# Shaping an antibody against a bacterial macro domain

A tryptophan sits in a loop of this bacterial macro domain-containing protein, in a site that also offers aliphatic side chains, acidic residues and exposed backbone. The binder is an antibody Fv, with VH and VL each numbered sequentially. Every structure and binding effect here is predicted by computation, not measured.

Target sequence: MEIDIDNRVTPKYINELEECEVFVFGSNLPGLHVGGAANVAHNKWGAVWGQGVGLQGQTYAIPTMQGDIETVEPYVNDFIEFAKKHQELIFLVTPIGCGIAGFTPKEIAPLFREATSLDNVYLPRSFWDILN

Starting design: VH: EVQLVQSGAEVKKPGSSVKVSCKASGGTISNYFISWVRQAPGQGLEWMGGIIASKDYTNYAQKFQGRVTITADESTSTAYMELSSLRSEDTAVYYCARDEYGNGGFDSWGQGTLVTVSS VL: NFMLTQPHSVSESPGKTVTISCTRSSGSIRSSYVYWYQQRPGSAPTTVIYRNNKRASGVPDRFSGSIDSSSNSASLTISGLKTEDEADYYCQSVDNSLFRTVFGGGTKLTVL

Each mutant is built on the running best, initially the starting design, and compared with it.

## 1. VL position 51

VL Arg51 hydrogen-bonds to the backbone of target Ile100 and Ala101. What does changing arginine 51 to threonine do?

Prediction: Predicted binding is much weaker, and no reliable pose emerges. Threonine is probably too short to reach that backbone.

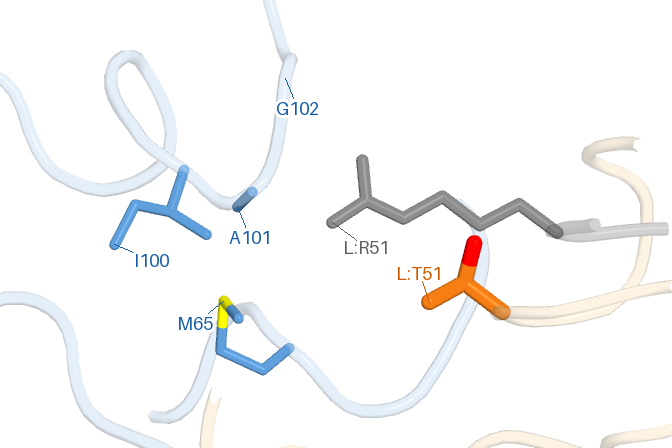
VL arginine 51 (gray) to threonine (orange), with target Met65, Ile100, Ala101 and Gly102 in blue. Here and below, any dashes link polar atoms that lie close in one sampled model; a bond that most other predictions lack is treated as absent in the text.

## 2. VH position 31

VH Asn31 grazes target Val34. What follows from changing asparagine 31 to tyrosine?

Prediction: Predicted affinity decreases sharply. The complex cannot be modelled with confidence; perhaps the ring lacks room.

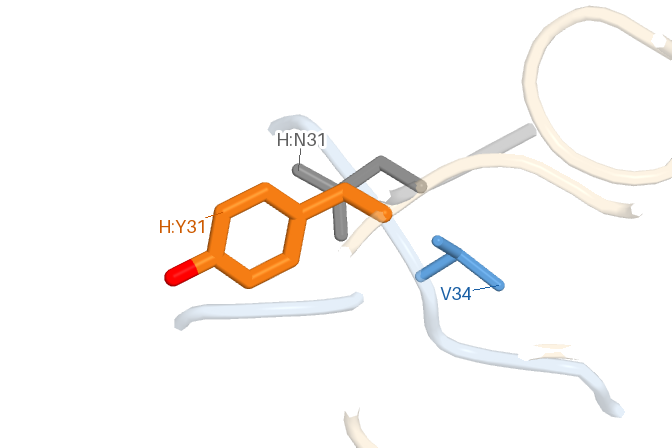
VH asparagine 31 to tyrosine, beside target Val34.

## 3. VH 103 and 106, VL 33

VH Asn103 rests against target Met65, while VH Phe106 has no lasting target contact. VL Tyr33 lies along target Gln66, Gly67 and Asp68, hydrogen-bonding to that loop's backbone. What if we change VH asparagine 103 to leucine, VH phenylalanine 106 to proline and VL tyrosine 33 to glycine?

Prediction: This is expected to hurt binding badly, leaving no dependable pose. Losing the tyrosine ring may contribute, but the effects cannot be separated.

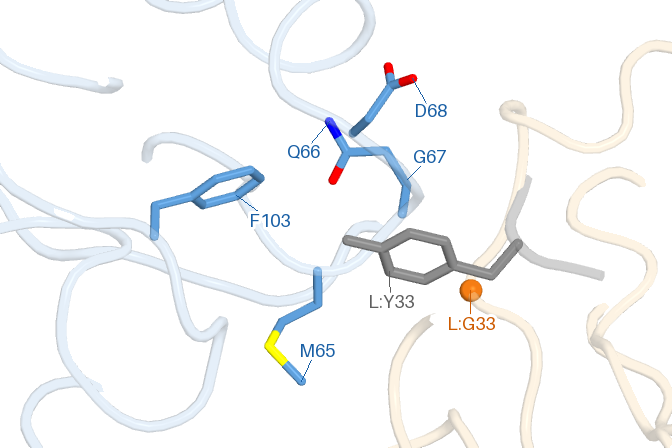
VL tyrosine 33 to glycine, with target Met65 through Asp68.

## 4. VL 31, 33 and 52

Near VL Tyr33 and its loop contacts, VL Ser31 brushes target Gln66 and Thr71, and VL Asn52 hydrogen-bonds to target Asp68. How about serine 31 to tyrosine, tyrosine 33 to asparagine and asparagine 52 to arginine?

Prediction: The mutant is predicted to weaken binding greatly. Its placement is uncertain, and no single replacement can be blamed.

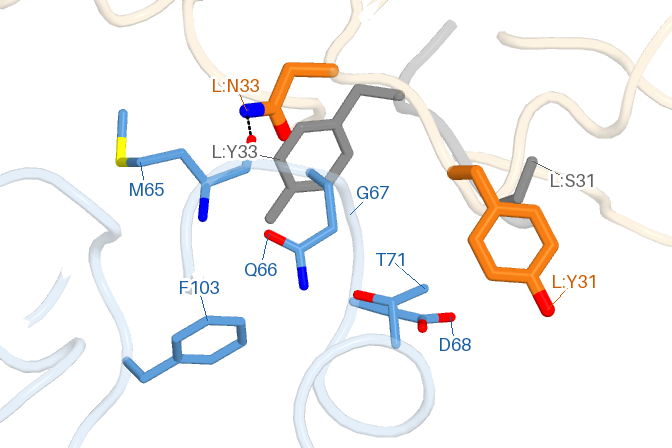
VL tyrosine 33 to asparagine and serine 31 to tyrosine, near target Gln66, Asp68 and Thr71.

## 5. VL position 52

What if that partner of target Asp68 changes alone, VL asparagine 52 to tyrosine?

Prediction: Predicted affinity decreases steeply, without a trustworthy pose. The bulkier tyrosine probably cannot reproduce asparagine's hydrogen bond.

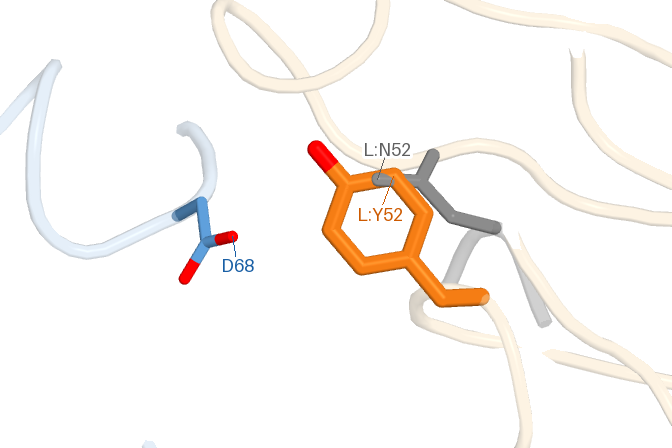
VL asparagine 52 to tyrosine, with target Asp68.

## 6. VH position 55

VH Lys55 leans on target Val34 and Trp49. How does lysine 55 to histidine fare?

Prediction: It is predicted to strengthen binding and becomes the running best. Histidine sits against Trp49, whose flat indole may suit another ring.

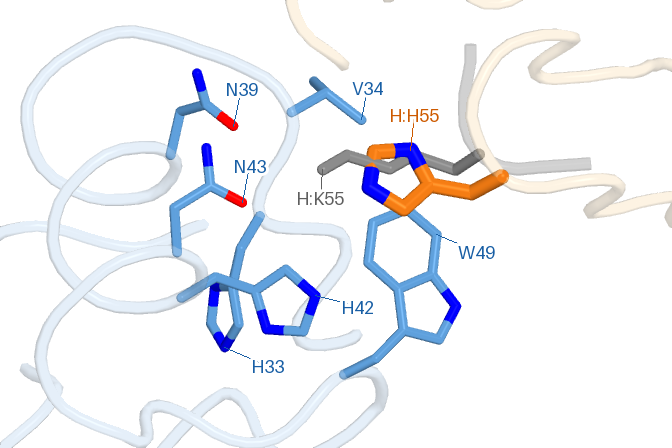
VH lysine 55 to histidine, near target Val34, Asn39 and Trp49.

## 7. VH position 102

VH Gly102 makes no consistent target contact. What comes of changing glycine 102 to leucine?

Prediction: This is predicted to boost binding greatly and is carried forward. Leucine meets target Val34, and burying this hydrophobic surface probably outweighs the packing lost between VH Tyr101 and target Gly35, and between VL Arg30 and target Glu70.

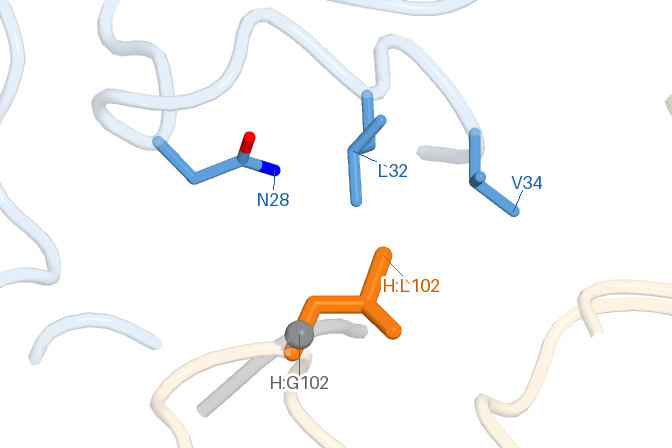
VH glycine 102 to leucine, with target Asn28, Leu32 and Val34.

## 8. VH 55 and 101, VL 33

VH His55 now touches target Val34 and Trp49, VH Tyr101 touches target Ile100, and VL Tyr33 covers the target's Gln66 loop. What about histidine 55 to tyrosine, tyrosine 101 to leucine and tyrosine 33 to alanine?

Prediction: Predicted binding is far weaker. VH Tyr55 adds hydrogen bonds to target His33 and Asn39, and VH Leu101 still reaches Ile100, but VL Ala33 retains only its backbone bond to Gln66. The missing ring may outweigh the gains here and elsewhere.

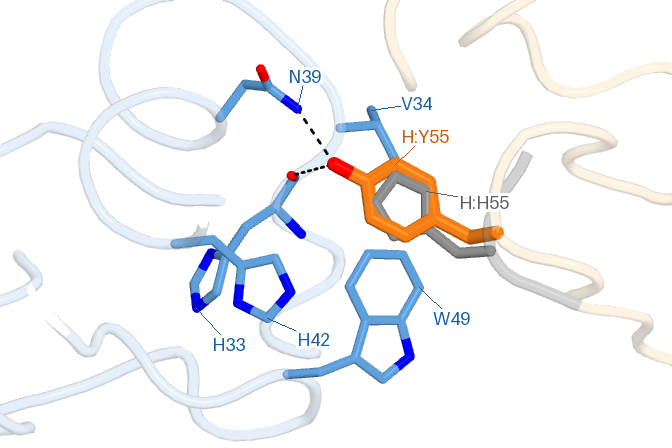
VH histidine 55 to tyrosine, with target His33, Asn39 and Trp49.

## 9. VH position 52

VH Ile52 nestles against target Leu32 and Val34. What is the effect of isoleucine 52 to alanine?

Prediction: The replacement is predicted to diminish binding severely. Alanine only skims target Leu32 and Trp49, and VL Phe99 loses Leu32, suggesting an underfilled hydrophobic cluster.

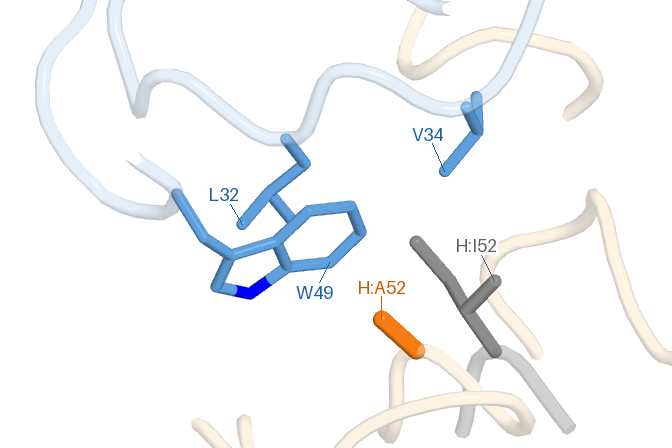
VH isoleucine 52 to alanine, with target Leu32, Val34 and Trp49.

## 10. VL position 98

VL Leu98 has no persistent target contact. Does leucine 98 to lysine matter?

Prediction: Predicted affinity is essentially unchanged, so leucine stays. Lysine does not engage the target either, which likely explains the tolerance.

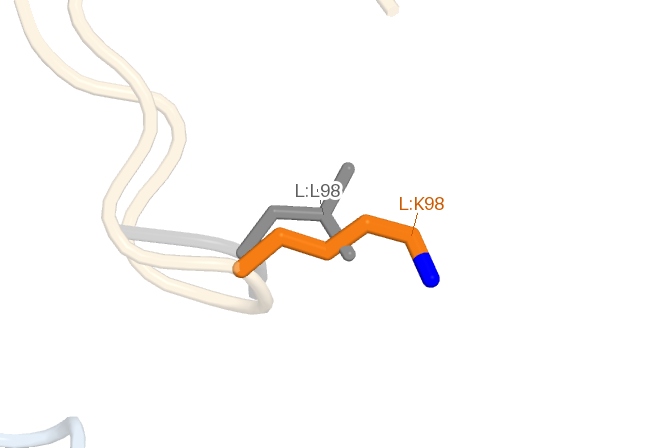
VL leucine 98 to lysine, with no target residue close enough to show.

## 11. VH position 101

VH Tyr101 contacts target Ile100. What happens with tyrosine 101 to asparagine?

Prediction: Predicted binding holds about level, and the running best stands. Asparagine only brushes target Met65 and Ile100, so the ring apparently contributes little.

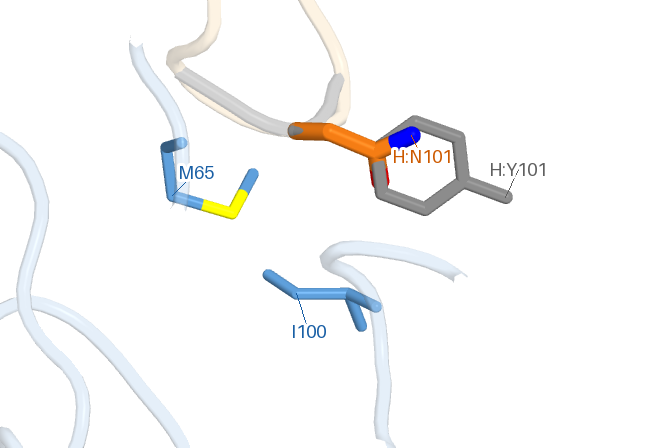
VH tyrosine 101 to asparagine, near target Met65 and Ile100.

## 12. VH position 57

VH Tyr57 spans target Leu32 and Trp49. How does tyrosine 57 to valine compare?

Prediction: Predicted affinity decreases substantially. Valine keeps Trp49 but loses Leu32, probably because it is too short to bridge them.

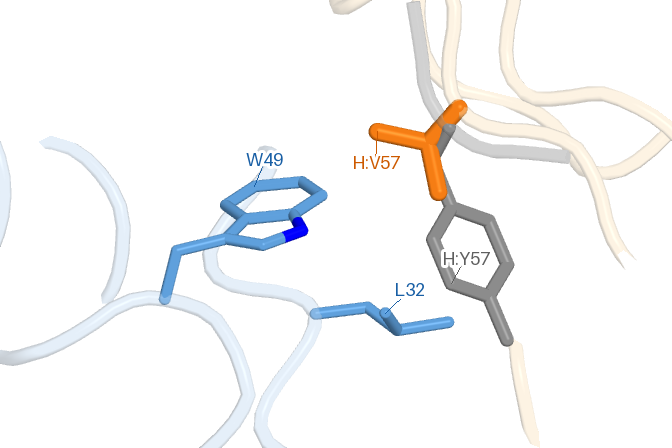
VH tyrosine 57 to valine, with target Leu32 and Trp49.

## 13. VL position 33

VL Tyr33 still lines target Gln66 through Asp68. What does tyrosine 33 to alanine do alone?

Prediction: It is expected to hurt binding greatly. The backbone bond to Gln66 survives, but this position's packing and its bond to Gly67 vanish. The side chain appears to be what counts, and its loss could suffice to explain mutant 8.

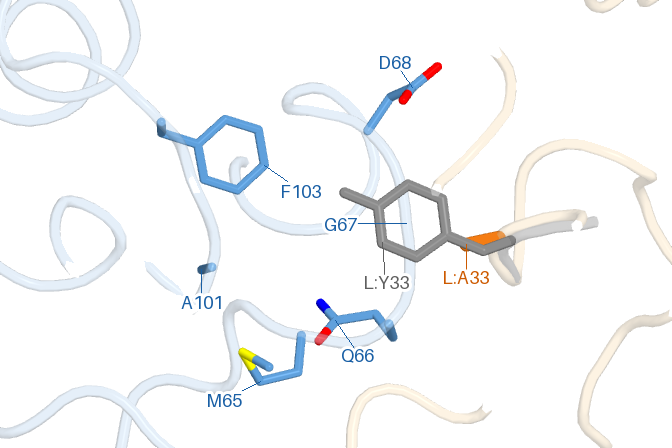
VL tyrosine 33 to alanine, with target Met65 through Asp68.

## 14. VH 55, VL 32 and 33

VH His55 contacts target Val34 and Trp49, while VL Ser32 grazes target Gln66, in the loop under VL Tyr33. What if we combine histidine 55 to isoleucine, serine 32 to asparagine and tyrosine 33 to histidine?

Prediction: Predicted binding is much weaker. VL His33 hydrogen-bonds to target Asp68 but packs against Gly67 alone. VH Ile55 and Ile52 lose target Val34, and VH Tyr57 loses target Trp49. Thinner packing by either chain could be responsible.

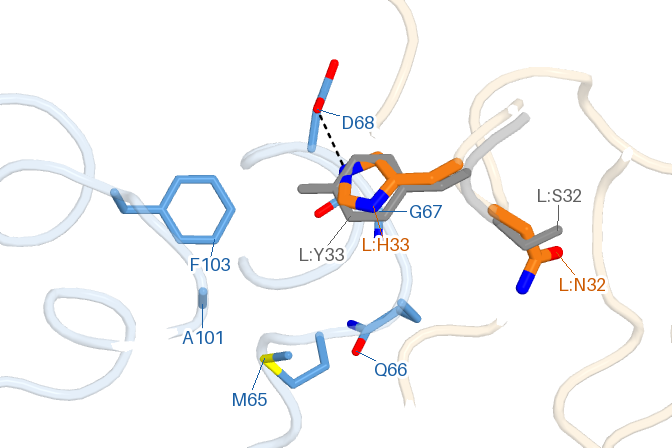
VL tyrosine 33 to histidine and serine 32 to asparagine, with target Met65 through Asp68.

## 15. VL position 32

VL Ser32 lightly touches target Gln66. What about serine 32 to asparagine by itself?

Prediction: Predicted affinity hardly moves, and serine stays. Asparagine makes the same faint contact, pointing to the other replacements as the trouble in mutant 14.

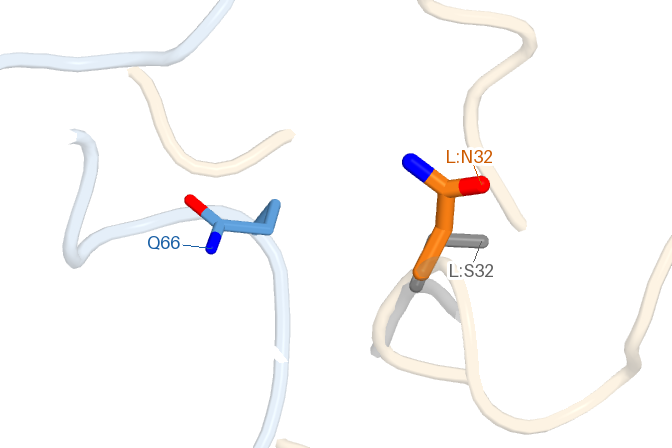
VL serine 32 to asparagine, beside target Gln66.

## 16. VH 55, 101 and 103

In VH, His55 meets target Val34 and Trp49, Tyr101 meets target Ile100, and Asn103 meets target Met65. What results from histidine 55 to lysine, tyrosine 101 to asparagine and asparagine 103 to glycine?

Prediction: Predicted affinity increases, making this the running best. The restored VH Lys55 keeps histidine's partners and hydrogen-bonds to target Asn39, while VH Asn101 packs against Ile100 and VH Gly103 skims Met65. However, VH Ile52 loses target Leu32, and VL Tyr33 loses target Asp68 and its backbone bond to target Gln66. The contacts do not clearly explain the gain, and no replacement earns sole credit.

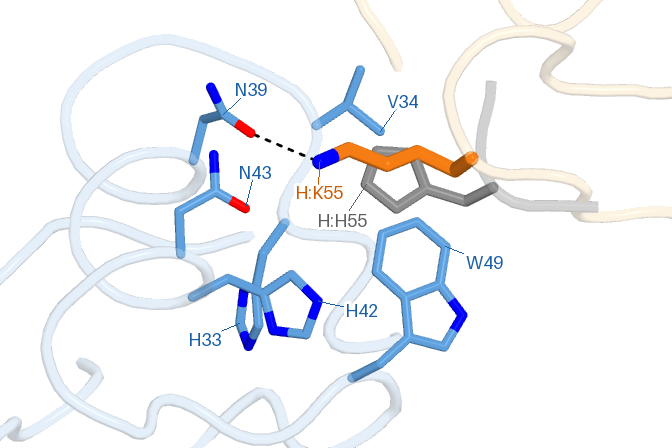
VH histidine 55 to lysine, with target Val34, Asn39 and Trp49.

## 17. VL position 99

VL Phe99 lies against target Pro30 and Leu32. How does phenylalanine 99 to tryptophan do?

Prediction: It is predicted to weaken binding. Tryptophan keeps the same partners, but VL Asn96 loses Pro30, perhaps crowded by the larger ring.

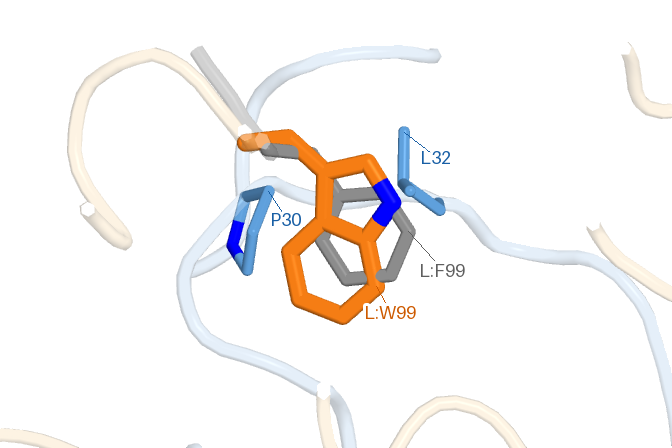
VL phenylalanine 99 to tryptophan, with target Pro30 and Leu32.

## What this target wants

The best design is mutant 16, with far stronger predicted binding than the start. Its net replacements are all in VH: tyrosine 101 to asparagine, glycine 102 to leucine and asparagine 103 to glycine.

Final design: VH: EVQLVQSGAEVKKPGSSVKVSCKASGGTISNYFISWVRQAPGQGLEWMGGIIASKDYTNYAQKFQGRVTITADESTSTAYMELSSLRSEDTAVYYCARDENLGGGFDSWGQGTLVTVSS VL: NFMLTQPHSVSESPGKTVTISCTRSSGSIRSSYVYWYQQRPGSAPTTVIYRNNKRASGVPDRFSGSIDSSSNSASLTISGLKTEDEADYYCQSVDNSLFRTVFGGGTKLTVL

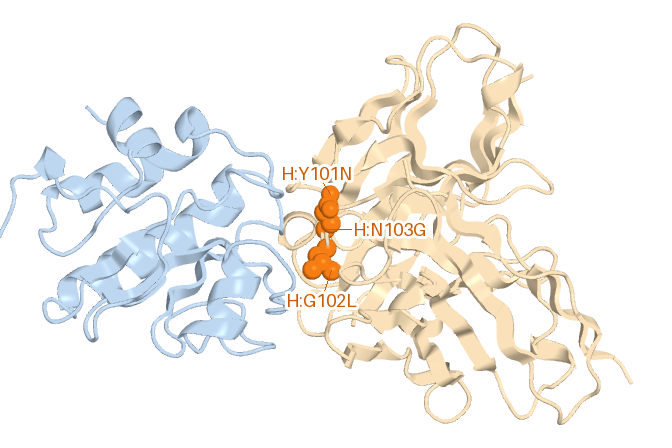
The final complex, with the target pale blue, the binder pale orange and side chains that differ from the start as orange spheres.

The predictions favor hydrophobic coverage of target Pro30, Leu32, Val34 and Trp49: leucine at VH 102, isoleucine at VH 52, tyrosine at VH 57 and phenylalanine at VL 99. Histidine or lysine can serve at VH 55, depending on context.

Along the target's backbone and acidic residues, they favor tyrosine at VL 33, arginine at VL 51 and asparagine over tyrosine at VL 52. VL Arg30 forms salt bridges with target Asp68 and Glu70, though no mutant tests it.

VL 32, VL 98 and VH 101 tolerate the replacements tried alone. The predictions argue against shrinking VH Ile52, VH Tyr57, VL Tyr33 or VL Arg51, and against adding aromatic bulk at VH 31, VL 52 or VL 99.